Nanobody replacements against a DUF3841 domain-containing protein

The target is a DUF3841 domain-containing protein from Bacillota, and the binder is a nanobody whose residues are numbered sequentially along the chain.

Target sequence: MILWTIQPKSTLDIIKEKGVFTCDTNKSEWYNSSNEFHRAYDWLVKEMDNKGIYHPKGLQLPLWAWHTIEYKHQKPDYYEMGFGEEGDELVCIEFEIPDNEVLLSDFDNWSLILNNDFVTKCNNEKEWEEEQQWLDNLPEDERKAAIINSWQRIFNLEAVNNDIRIAGSYIQATFWQLKKEMIRKVEYFTLTKHYHIF

Starting nanobody sequence: EVQLVESGGGTVQPGGSLRLSCEVSGTTDGILVTGWDRQAPGKQRELVATITSDGGTKYADSVKGRFAISRDKDKNTVYLEMNNLKPEDTAVYYCDVERYDPEEKTVLFSWGQGTQVTVSS

Predicted complex (target, then binder):
Amino acid sequence: MILWTIQPKSTLDIIKEKGVFTCDTNKSEWYNSSNEFHRAYDWLVKEMDNKGIYHPKGLQLPLWAWHTIEYKHQKPDYYEMGFGEEGDELVCIEFEIPDNEVLLSDFDNWSLILNNDFVTKCNNEKEWEEEQQWLDNLPEDERKAAIINSWQRIFNLEAVNNDIRIAGSYIQATFWQLKKEMIRKVEYFTLTKHYHIF
Amino acid sequence: EVQLVESGGGTVQPGGSLRLSCEVSGTTDGILVTGWDRQAPGKQRELVATITSDGGTKYADSVKGRFAISRDKDKNTVYLEMNNLKPEDTAVYYCDVERYDPEEKTVLFSWGQGTQVTVSS
Repeated sequence: MILWTIQPKSTLDIIKEKGVFTCDTNKSEWYNSSNEFHRAYDWLVKEMDNKGIYHPKGLQLPLWAWHTIEYKHQKPDYYEMGFGEEGDELVCIEFEIPDNEVLLSDFDNWSLILNNDFVTKCNNEKEWEEEQQWLDNLPEDERKAAIINSWQRIFNLEAVNNDIRIAGSYIQATFWQLKKEMIRKVEYFTLTKHYHIF
Repeated sequence: EVQLVESGGGTVQPGGSLRLSCEVSGTTDGILVTGWDRQAPGKQRELVATITSDGGTKYADSVKGRFAISRDKDKNTVYLEMNNLKPEDTAVYYCDVERYDPEEKTVLFSWGQGTQVTVSS
């Protein structure tokens, strides 16, 4: 499948020189992050394993890419979606990766998982109120289990847009290795108030 | 579109020499870097050598002093002179091009089909 990842310009230098790029946990915010953040990532890595994605030895965290932007399989709009600070020198790497090396998930629901929150399936206020009452009435250990079980809904990529939830508009991907031979196109840009391509 | 055709691969004895050629055709405007990578069975693809549009060269440590990259601008051809070949140099050798596309404002990566080099006694 074709995916897009936004990385520092230096990432491309690593790929060219070493032939492969992987997540460097020593340069990430990993060990300064919350317990909720650690639980969410540990769960996601386990789900990658459970779905048969080969886990290279010694890798702790996956890489991230975009699959779907505004309901379409297309590159991100950096003007609307840039993360980082003004003046950061970035690349958008378009790459092709085997389908069996990638786990797709819903972006909006991932934010709920990062906070260890329940991922609702409800489509209206009545259903949502009933769901909230049901959750509130569970014993604490059963409620925690129900929350984690709800996280499986992140892999339902069906488009939904209603008063209760949004899903399927932005689809993200996780994978372990970005290899040099996967790269198709590179767009250089600097984060500004107005996004520019170099 | 850029088309890449590698040639000059073959079987040689240890200590032998080969010259690889890569003919570059099609849309050749905006070429930034031309180079050679190699991939042995069961290994990652690795950089061998590069030459920039202004003639700057880089080499992998494993081939430095034994291999030389050069370009004939008139023929749009890049060469890899391989000397003092060793069994560990056995791989498929790929020509690669990085080209700036001014319409898309992107750098395009292109690869050839590869040419086999075998170093055996």

Every structure and every outcome described here was computed rather than measured: each candidate was judged on its modelled complex with the target and on how favorable that modelled interface looked.

The first candidate carried one replacement, Val107 to Leu, in the third binding loop, CDR3. In the parent, meaning the best design so far, Val107 paired backbone to backbone with the target's Val186, while its side chain rested against the target's Tyr188. The candidate underperformed the parent in silico by a wide margin, so the parent stayed as it was. The model gave no trustworthy placement for Leu107, so its contacts cannot be compared. Leucine is larger than valine and branches further from the backbone, which may have suited this spot poorly.

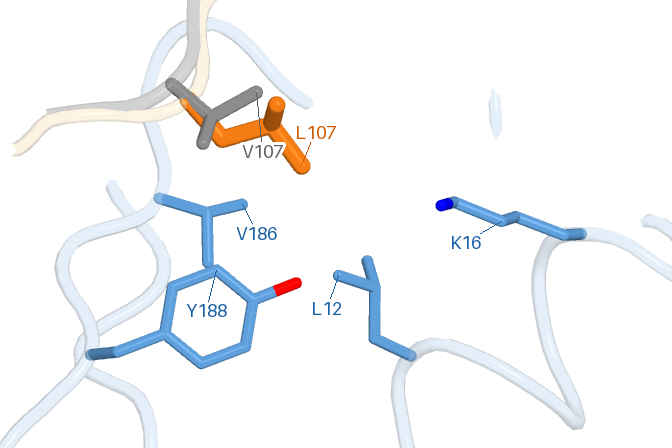
Close-up of Val107 to Leu, with the old side chain in gray, the new one in orange, and the target's Leu12, Lys16, Val186 and Tyr188 in blue. These views use one predicted model apiece and draw its polar contacts as dashes; some don't hold up in repeat predictions, and the text doesn't count them.

Next came a pair of CDR3 replacements, Tyr100 to Val and Thr106 to Asn. Tyr100 had no lasting contact with the target, whereas Thr106 lay against the target's Glu187. In silico, this candidate fell far short of the parent, which was kept. Neither new residue was placed with any certainty. Asparagine is more polar than threonine and valine lacks tyrosine's aromatic ring, so either change could have contributed, and the pair alone cannot say which mattered more.

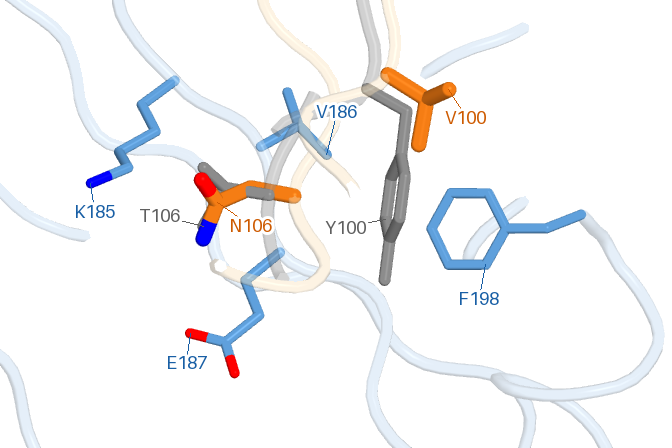
Close-up of Tyr100 to Val and Thr106 to Asn, with the target's Lys185, Val186, Glu187 and Phe198.

Another candidate changed two acidic CDR3 residues to their neutral relatives: Asp96 to Gln and Glu98 to Gln. Glu98 formed a salt bridge with the target's Lys16, and Asp96 made only a glancing contact with the target's Lys180. The result was a large in silico loss against the parent, which carried on unchanged. The modelled position of both glutamines was too uncertain to read. A likely reason is charge: glutamine cannot form a salt bridge with a lysine, and this candidate gave up two negative charges facing two positive target residues.

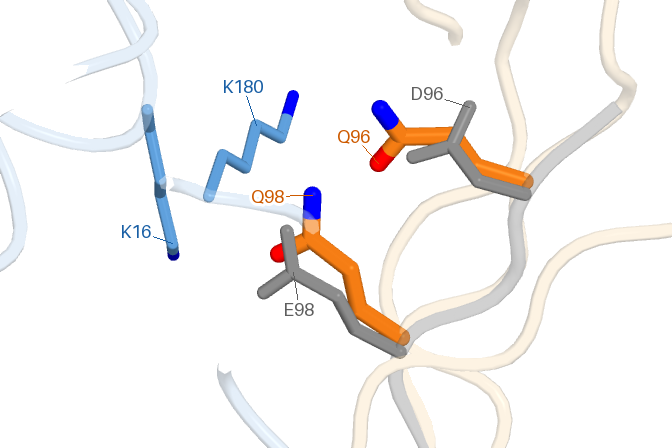
Close-up of Asp96 to Gln and Glu98 to Gln, the variant laid onto the earlier design's pose, with the target's Lys16 and Lys180.

Gly56 to Ser moved attention to the second binding loop, CDR2. Gly56 had no steady contact with the target. The candidate matched the parent in silico, neither outperforming nor underperforming it noticeably, and the replacement was not carried forward. Ser56 made no steady contact either. Elsewhere, the binder's Trp111 lost its packing against the target's Lys180, yet the prediction hardly moved. A small residue swapped for another small one, away from the target, would be expected to matter little.

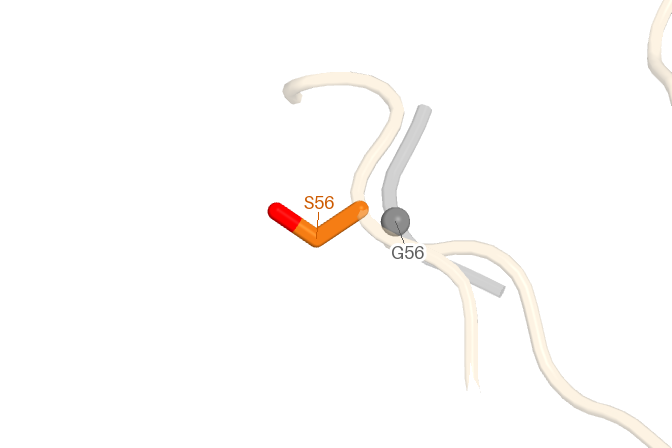
Close-up of Gly56 to Ser, where no target residue is close enough to be drawn.

Thr106 was then tested alone, as Thr106 to Gln. As before, the threonine sat in CDR3 against the target's Glu187. The candidate underperformed badly in silico, and the parent kept its threonine. No reliable pose emerged for Gln106, so what it might touch is unknown. Glutamine is longer and more polar than threonine, and that extra polar bulk may have been hard to accommodate at this position.

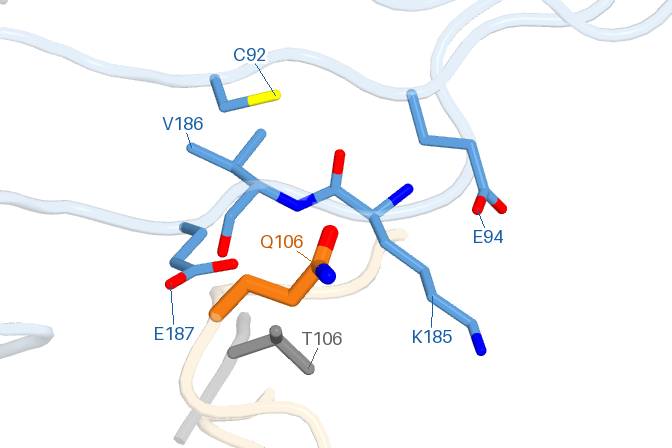
Close-up of Thr106 to Gln, the variant laid onto the earlier design's pose, with the target's Cys92, Glu94, Lys185, Val186 and Glu187.

The following candidate paired Tyr100 to Phe with Phe109 to Trp, both in CDR3. Tyr100 still had no steady partner on the target. Phe109 was much busier: its side chain packed among the target's Leu12, Lys16, Ile183 and Val186, and its backbone hydrogen-bonded with the backbone of Arg184. Set against the parent, this candidate was far weaker in silico and was dropped. Neither aromatic newcomer could be placed with confidence. Tryptophan is bulkier than phenylalanine and may have been too large for the space, though the change at Tyr100 clouds that reading.

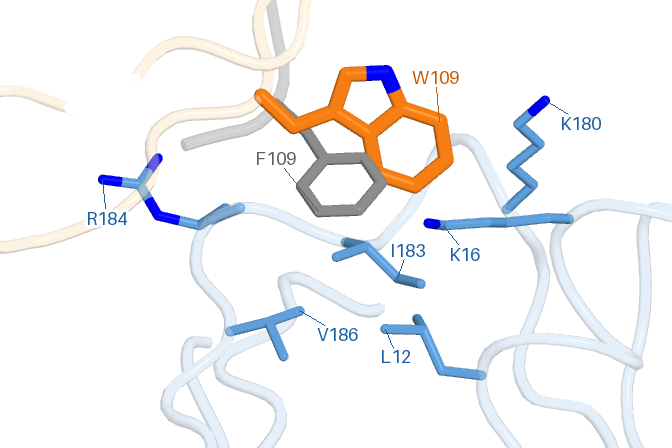
Close-up of Phe109 to Trp, the variant laid onto the earlier design's pose, with the target's Leu12, Lys16, Lys180, Ile183, Arg184 and Val186.

Leu108 to Pro came next, between the two CDR3 residues whose backbones pair with the target. Leu108 itself packed against the target's Lys185. In silico the candidate underperformed by a large margin, leaving the parent in place. The proline's pose was not dependable. Proline is rigid and restricts the backbone around it, so it may have disturbed the neighboring stretch of loop.

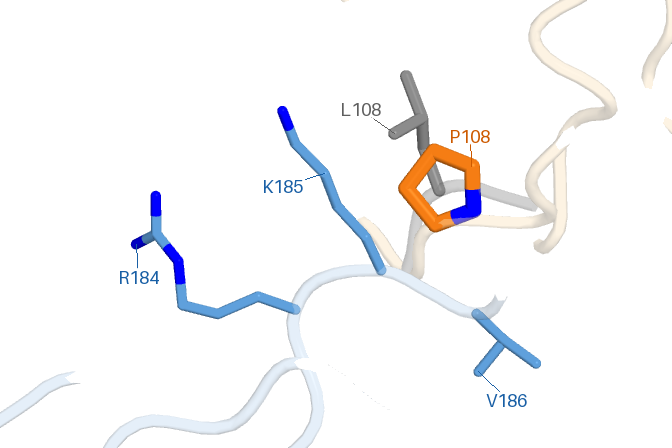
Close-up of Leu108 to Pro, the variant laid onto the earlier design's pose, with the target's Arg184, Lys185 and Val186.

Phe109 was also tried alone, as Phe109 to Arg. The phenylalanine's surroundings were as described above, with the target's Leu12, Ile183 and Val186 offering greasy surface and Lys16 and Arg184 close by. The candidate did far worse than the parent in silico, and Phe109 was retained. Arg109 had no pose worth interpreting. The chemistry offers a plausible cause: arginine puts a positive charge beside target residues that are themselves positive, and it gives up the nonpolar ring.

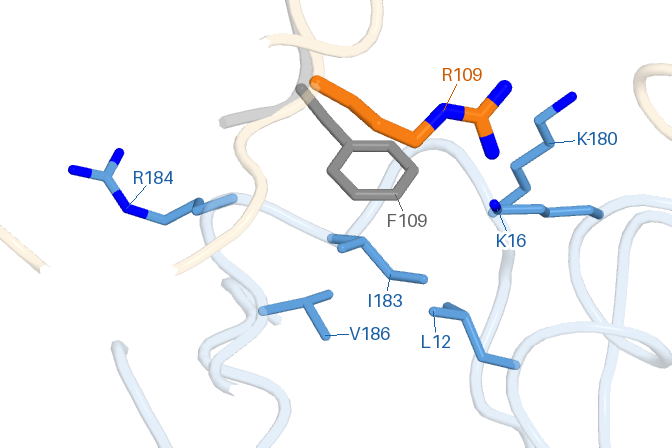
Close-up of Phe109 to Arg, the variant laid onto the earlier design's pose, with the target's Leu12, Lys16, Lys180, Ile183, Arg184 and Val186.

Tyr100 to Val, seen earlier beside Thr106 to Asn, was then tested by itself. The parent's Tyr100 made no steady contact with the target. Even so, the candidate plainly underperformed in silico, and the tyrosine stayed. The model was unsure where Val100 belonged. Contacts do not explain this loss. Tyrosine's large aromatic side chain might help hold CDR3 in shape, but that is only a guess. The loss was smaller than when Thr106 to Asn came along too, which hints that asparagine added harm of its own.

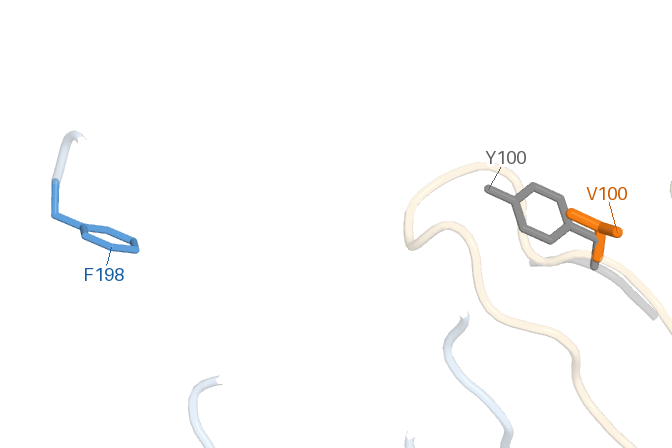
Close-up of Tyr100 to Val, with the target's Phe198.

Two neighboring CDR3 residues changed in the next candidate: Val107 to Ile and Leu108 to Glu. Val107 paired with the backbone of the target's Val186 and packed against its Tyr188, while Leu108 lay on the target's Lys185. This candidate clearly outperformed the parent in silico, so both replacements were carried forward. Ile107 kept the same two contacts, and Glu108 made light contact with the target's Arg184 and Lys185. Placing a negative charge near two positive residues is a reasonable explanation, although the pair does not show how the gain was shared.

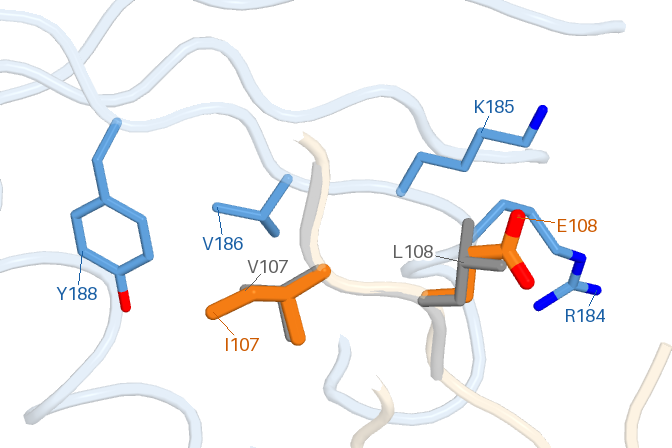
Close-up of Val107 to Ile and Leu108 to Glu, with the target's Arg184, Lys185, Val186 and Tyr188.

From this new parent, Thr106 to Val was tried. Thr106 now only grazed the target's Lys185, Val186 and Glu187. The candidate outperformed the parent in silico by a clear margin, and Val106 became part of the parent. The valine packed more firmly than the threonine had, against the target's Lys185 and Val186. The two side chains are close in size, but valine is nonpolar, which probably suits contact with Val186 and the carbon chain of Lys185.

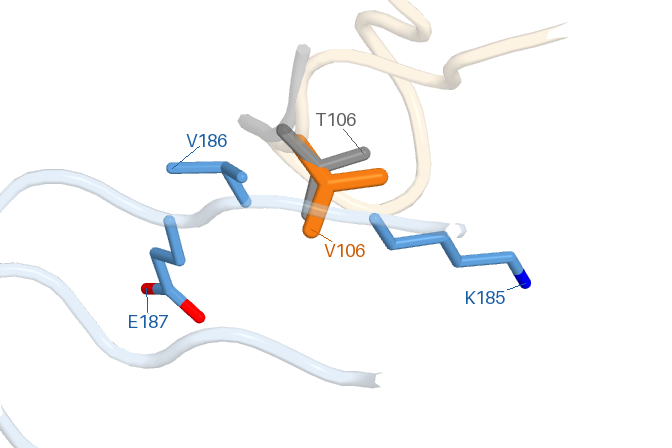
Close-up of Thr106 to Val, with the target's Lys185, Val186 and Glu187.

Three CDR3 replacements then arrived together: Glu98 to Asp, Lys105 to Gln and Phe109 to Ile. Glu98 held its salt bridge with the target's Lys16, Lys105 lightly brushed the target's Glu187, and Phe109 packed among the target's Lys16, Ile183, Arg184 and Val186 while keeping its backbone bond to Arg184. In silico the candidate trailed the parent by a long way, and none of the three was kept. All three new residues were poorly resolved in the model. Aspartate is shorter than glutamate, glutamine lacks lysine's charge and isoleucine lacks an aromatic ring; any of these could have hurt.

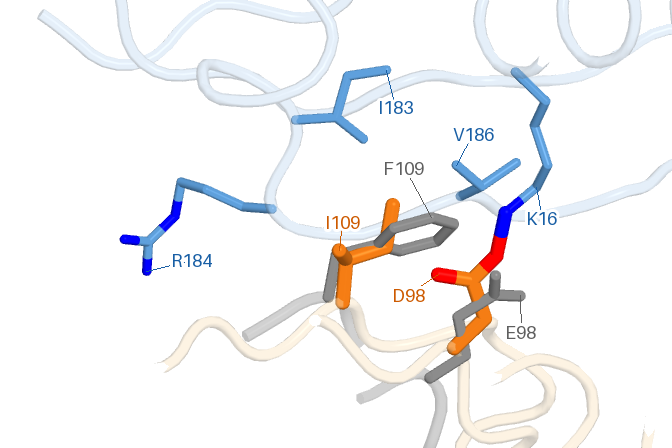
Close-up of Glu98 to Asp and Phe109 to Ile, with the target's Lys16, Ile183, Arg184 and Val186.

Another triple followed: Val106 to Pro, Glu108 to Leu and Phe109 to Gly. In the parent, Val106 packed against the target's Lys185 and Val186, Glu108 against Lys185, and Phe109 in its usual cluster around Ile183. The candidate underperformed heavily in silico, and the parent was unchanged. No trusted placement came out for any of the three. Glycine has no side chain with which to replace phenylalanine's packing, which may be a large part of the loss, but the other two changes cannot be ruled out.

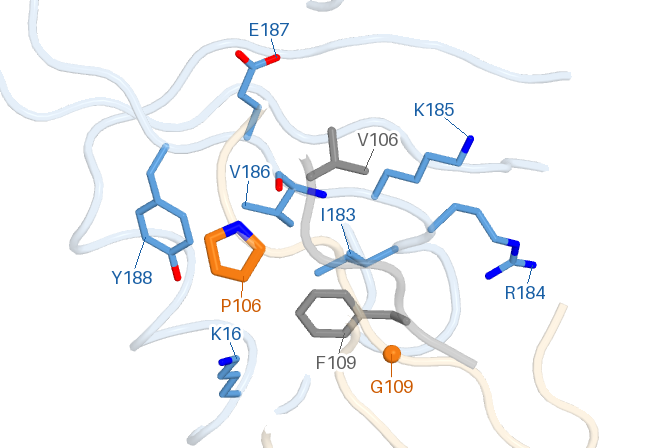
Close-up of Val106 to Pro and Phe109 to Gly, the variant laid onto the earlier design's pose, with the target's Lys16, Ile183, Arg184, Lys185, Val186, Glu187 and Tyr188.

Glu108 to Leu was next examined alone, returning that position to its starting residue while Val106 and Ile107 stayed. Glu108 packed against the target's Lys185. The candidate underperformed the parent in silico, though not drastically, and Glu108 was kept. Leu108 still packed against Lys185, but the binder's Val106 lost its own packing there. Leucine can cover a lysine's carbon chain but cannot answer its charge, which may be why glutamate was preferred.

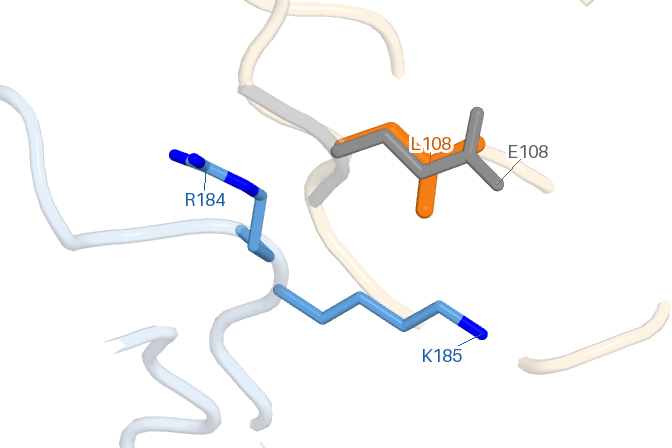
Close-up of Glu108 to Leu, with the target's Arg184 and Lys185.

The next candidate combined Lys105 to Gly, Val106 to Leu and Phe109 to Met. Lys105 had only a slight contact with the target's Glu187, Val106 packed against the target's Lys185 and Val186, and Phe109 filled its cluster beside Lys16, Ile183, Arg184 and Val186. It was much weaker than the parent in silico, and all three replacements were discarded. The model did not settle on a believable pose for them. Methionine is nonpolar but not aromatic, so it may be a poor stand-in for phenylalanine, although the trio hides each residue's share.

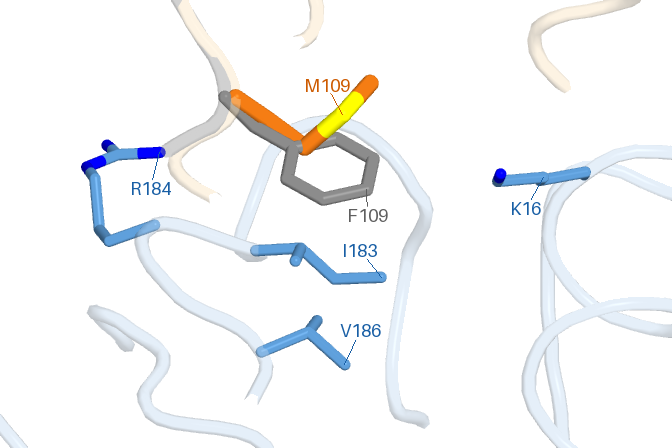
Close-up of Phe109 to Met, the variant laid onto the earlier design's pose, with the target's Lys16, Ile183, Arg184 and Val186.

Ile107 to Met was a single replacement in the stretch of CDR3 that pairs with the target. Ile107 bonded through its backbone with Val186 and packed against Tyr188, both on the target. The candidate underperformed the parent in silico by a plain margin, and isoleucine remained. Met107 preserved both contacts, so they do not account for the drop. Methionine is more flexible and lacks isoleucine's branching, which may make it a less settled neighbor for Tyr188.

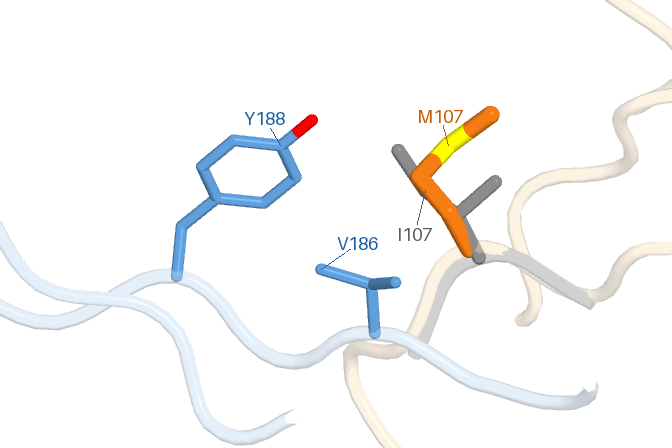
Close-up of Ile107 to Met, with the target's Val186 and Tyr188.

A further candidate made three replacements: Gly56 to Ser in CDR2, and Asp96 to Tyr and Ile107 to Val in CDR3. Neither Gly56 nor Asp96 had a steady contact in the parent, while Ile107 kept its pairing with the target's Val186 and its packing on Tyr188. The candidate clearly outperformed the parent in silico, and all three were carried forward. Tyr96 packed against the target's Lys180, and the binder's Asp37 gained packing there too. Val107 repeated isoleucine's contacts, and Ser56 still touched nothing steadily. Tyrosine's broad aromatic ring offers a likely reason, but no candidate tested it apart from the others.

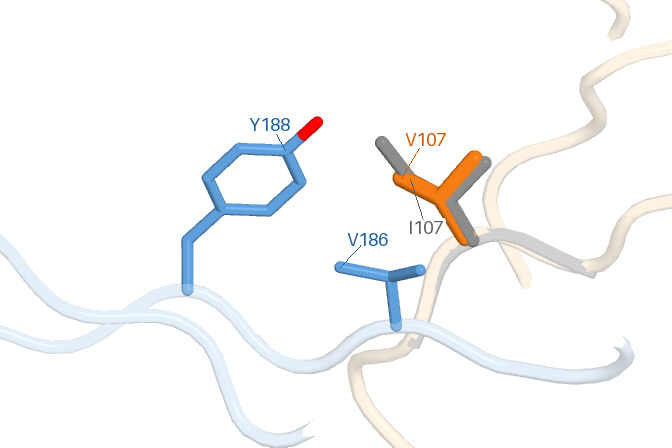
Close-up of Ile107 to Val, with the target's Val186 and Tyr188.

That candidate is the best design overall, and it outperformed the starting nanobody in silico by a wide margin. It differs from the start by Gly56 to Ser, Asp96 to Tyr, Thr106 to Val and Leu108 to Glu; position 107 is valine again.

Best design sequence: EVQLVESGGGTVQPGGSLRLSCEVSGTTDGILVTGWDRQAPGKQRELVATITSDGSTKYADSVKGRFAISRDKDKNTVYLEMNNLKPEDTAVYYCYVERYDPEEKVVEFSWGQGTQVTVSS

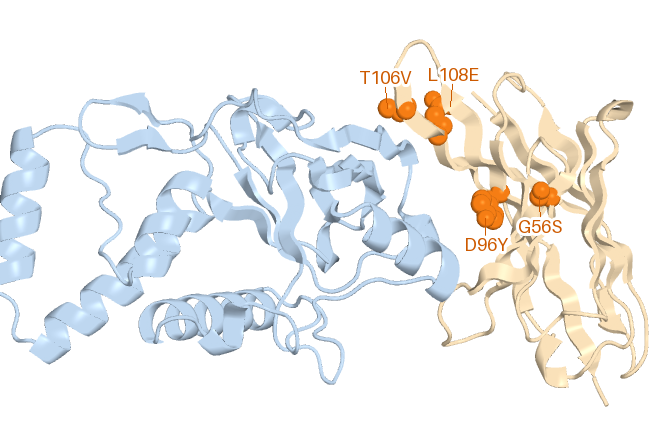
The whole final complex, with the target in pale blue, the binder in pale orange, and the side chains that differ from the start as orange spheres.

What does this target want from a binder? The predictions favor a CDR3 that runs along the target's 184 to 188 strand, with nonpolar side chains facing its greasy patches and negative charges facing its many lysines.

Phe109 looks like the anchor. Its ring packs around the target's Lys16, Ile183, Arg184 and Val186, and every substitute lost heavily. Only arginine was tested alone, so the case against tryptophan, isoleucine, methionine and glycine is less certain. Position 107 favors a compact side chain branched close to the backbone: valine and isoleucine both appeared in improved designs, while leucine and methionine each lost when tested alone. Position 106 favors small, nonpolar valine over threonine. Glutamine fared badly there by itself, and asparagine, proline and leucine did so only in combinations.

At position 108, glutamate is predicted to beat leucine once Val106 and Ile107 are in place, and proline is best avoided. The best design shows no steady contact for Glu108, so its benefit may come from general charge attraction. Glu98, bridging to the target's Lys16, is worth keeping, as is Asp37, which bridges to Lys180, though changes at 98 were only tried in company and Asp37 was never changed. Tyr96 is a promising partner for Lys180, with its own share unproven. Tyr100 deserves to stay despite lacking a steady contact, and Ser56 appears close to neutral.

Above all, the predictions advise against positive charge at position 109, long polar side chains at 106 and rigid proline at 108.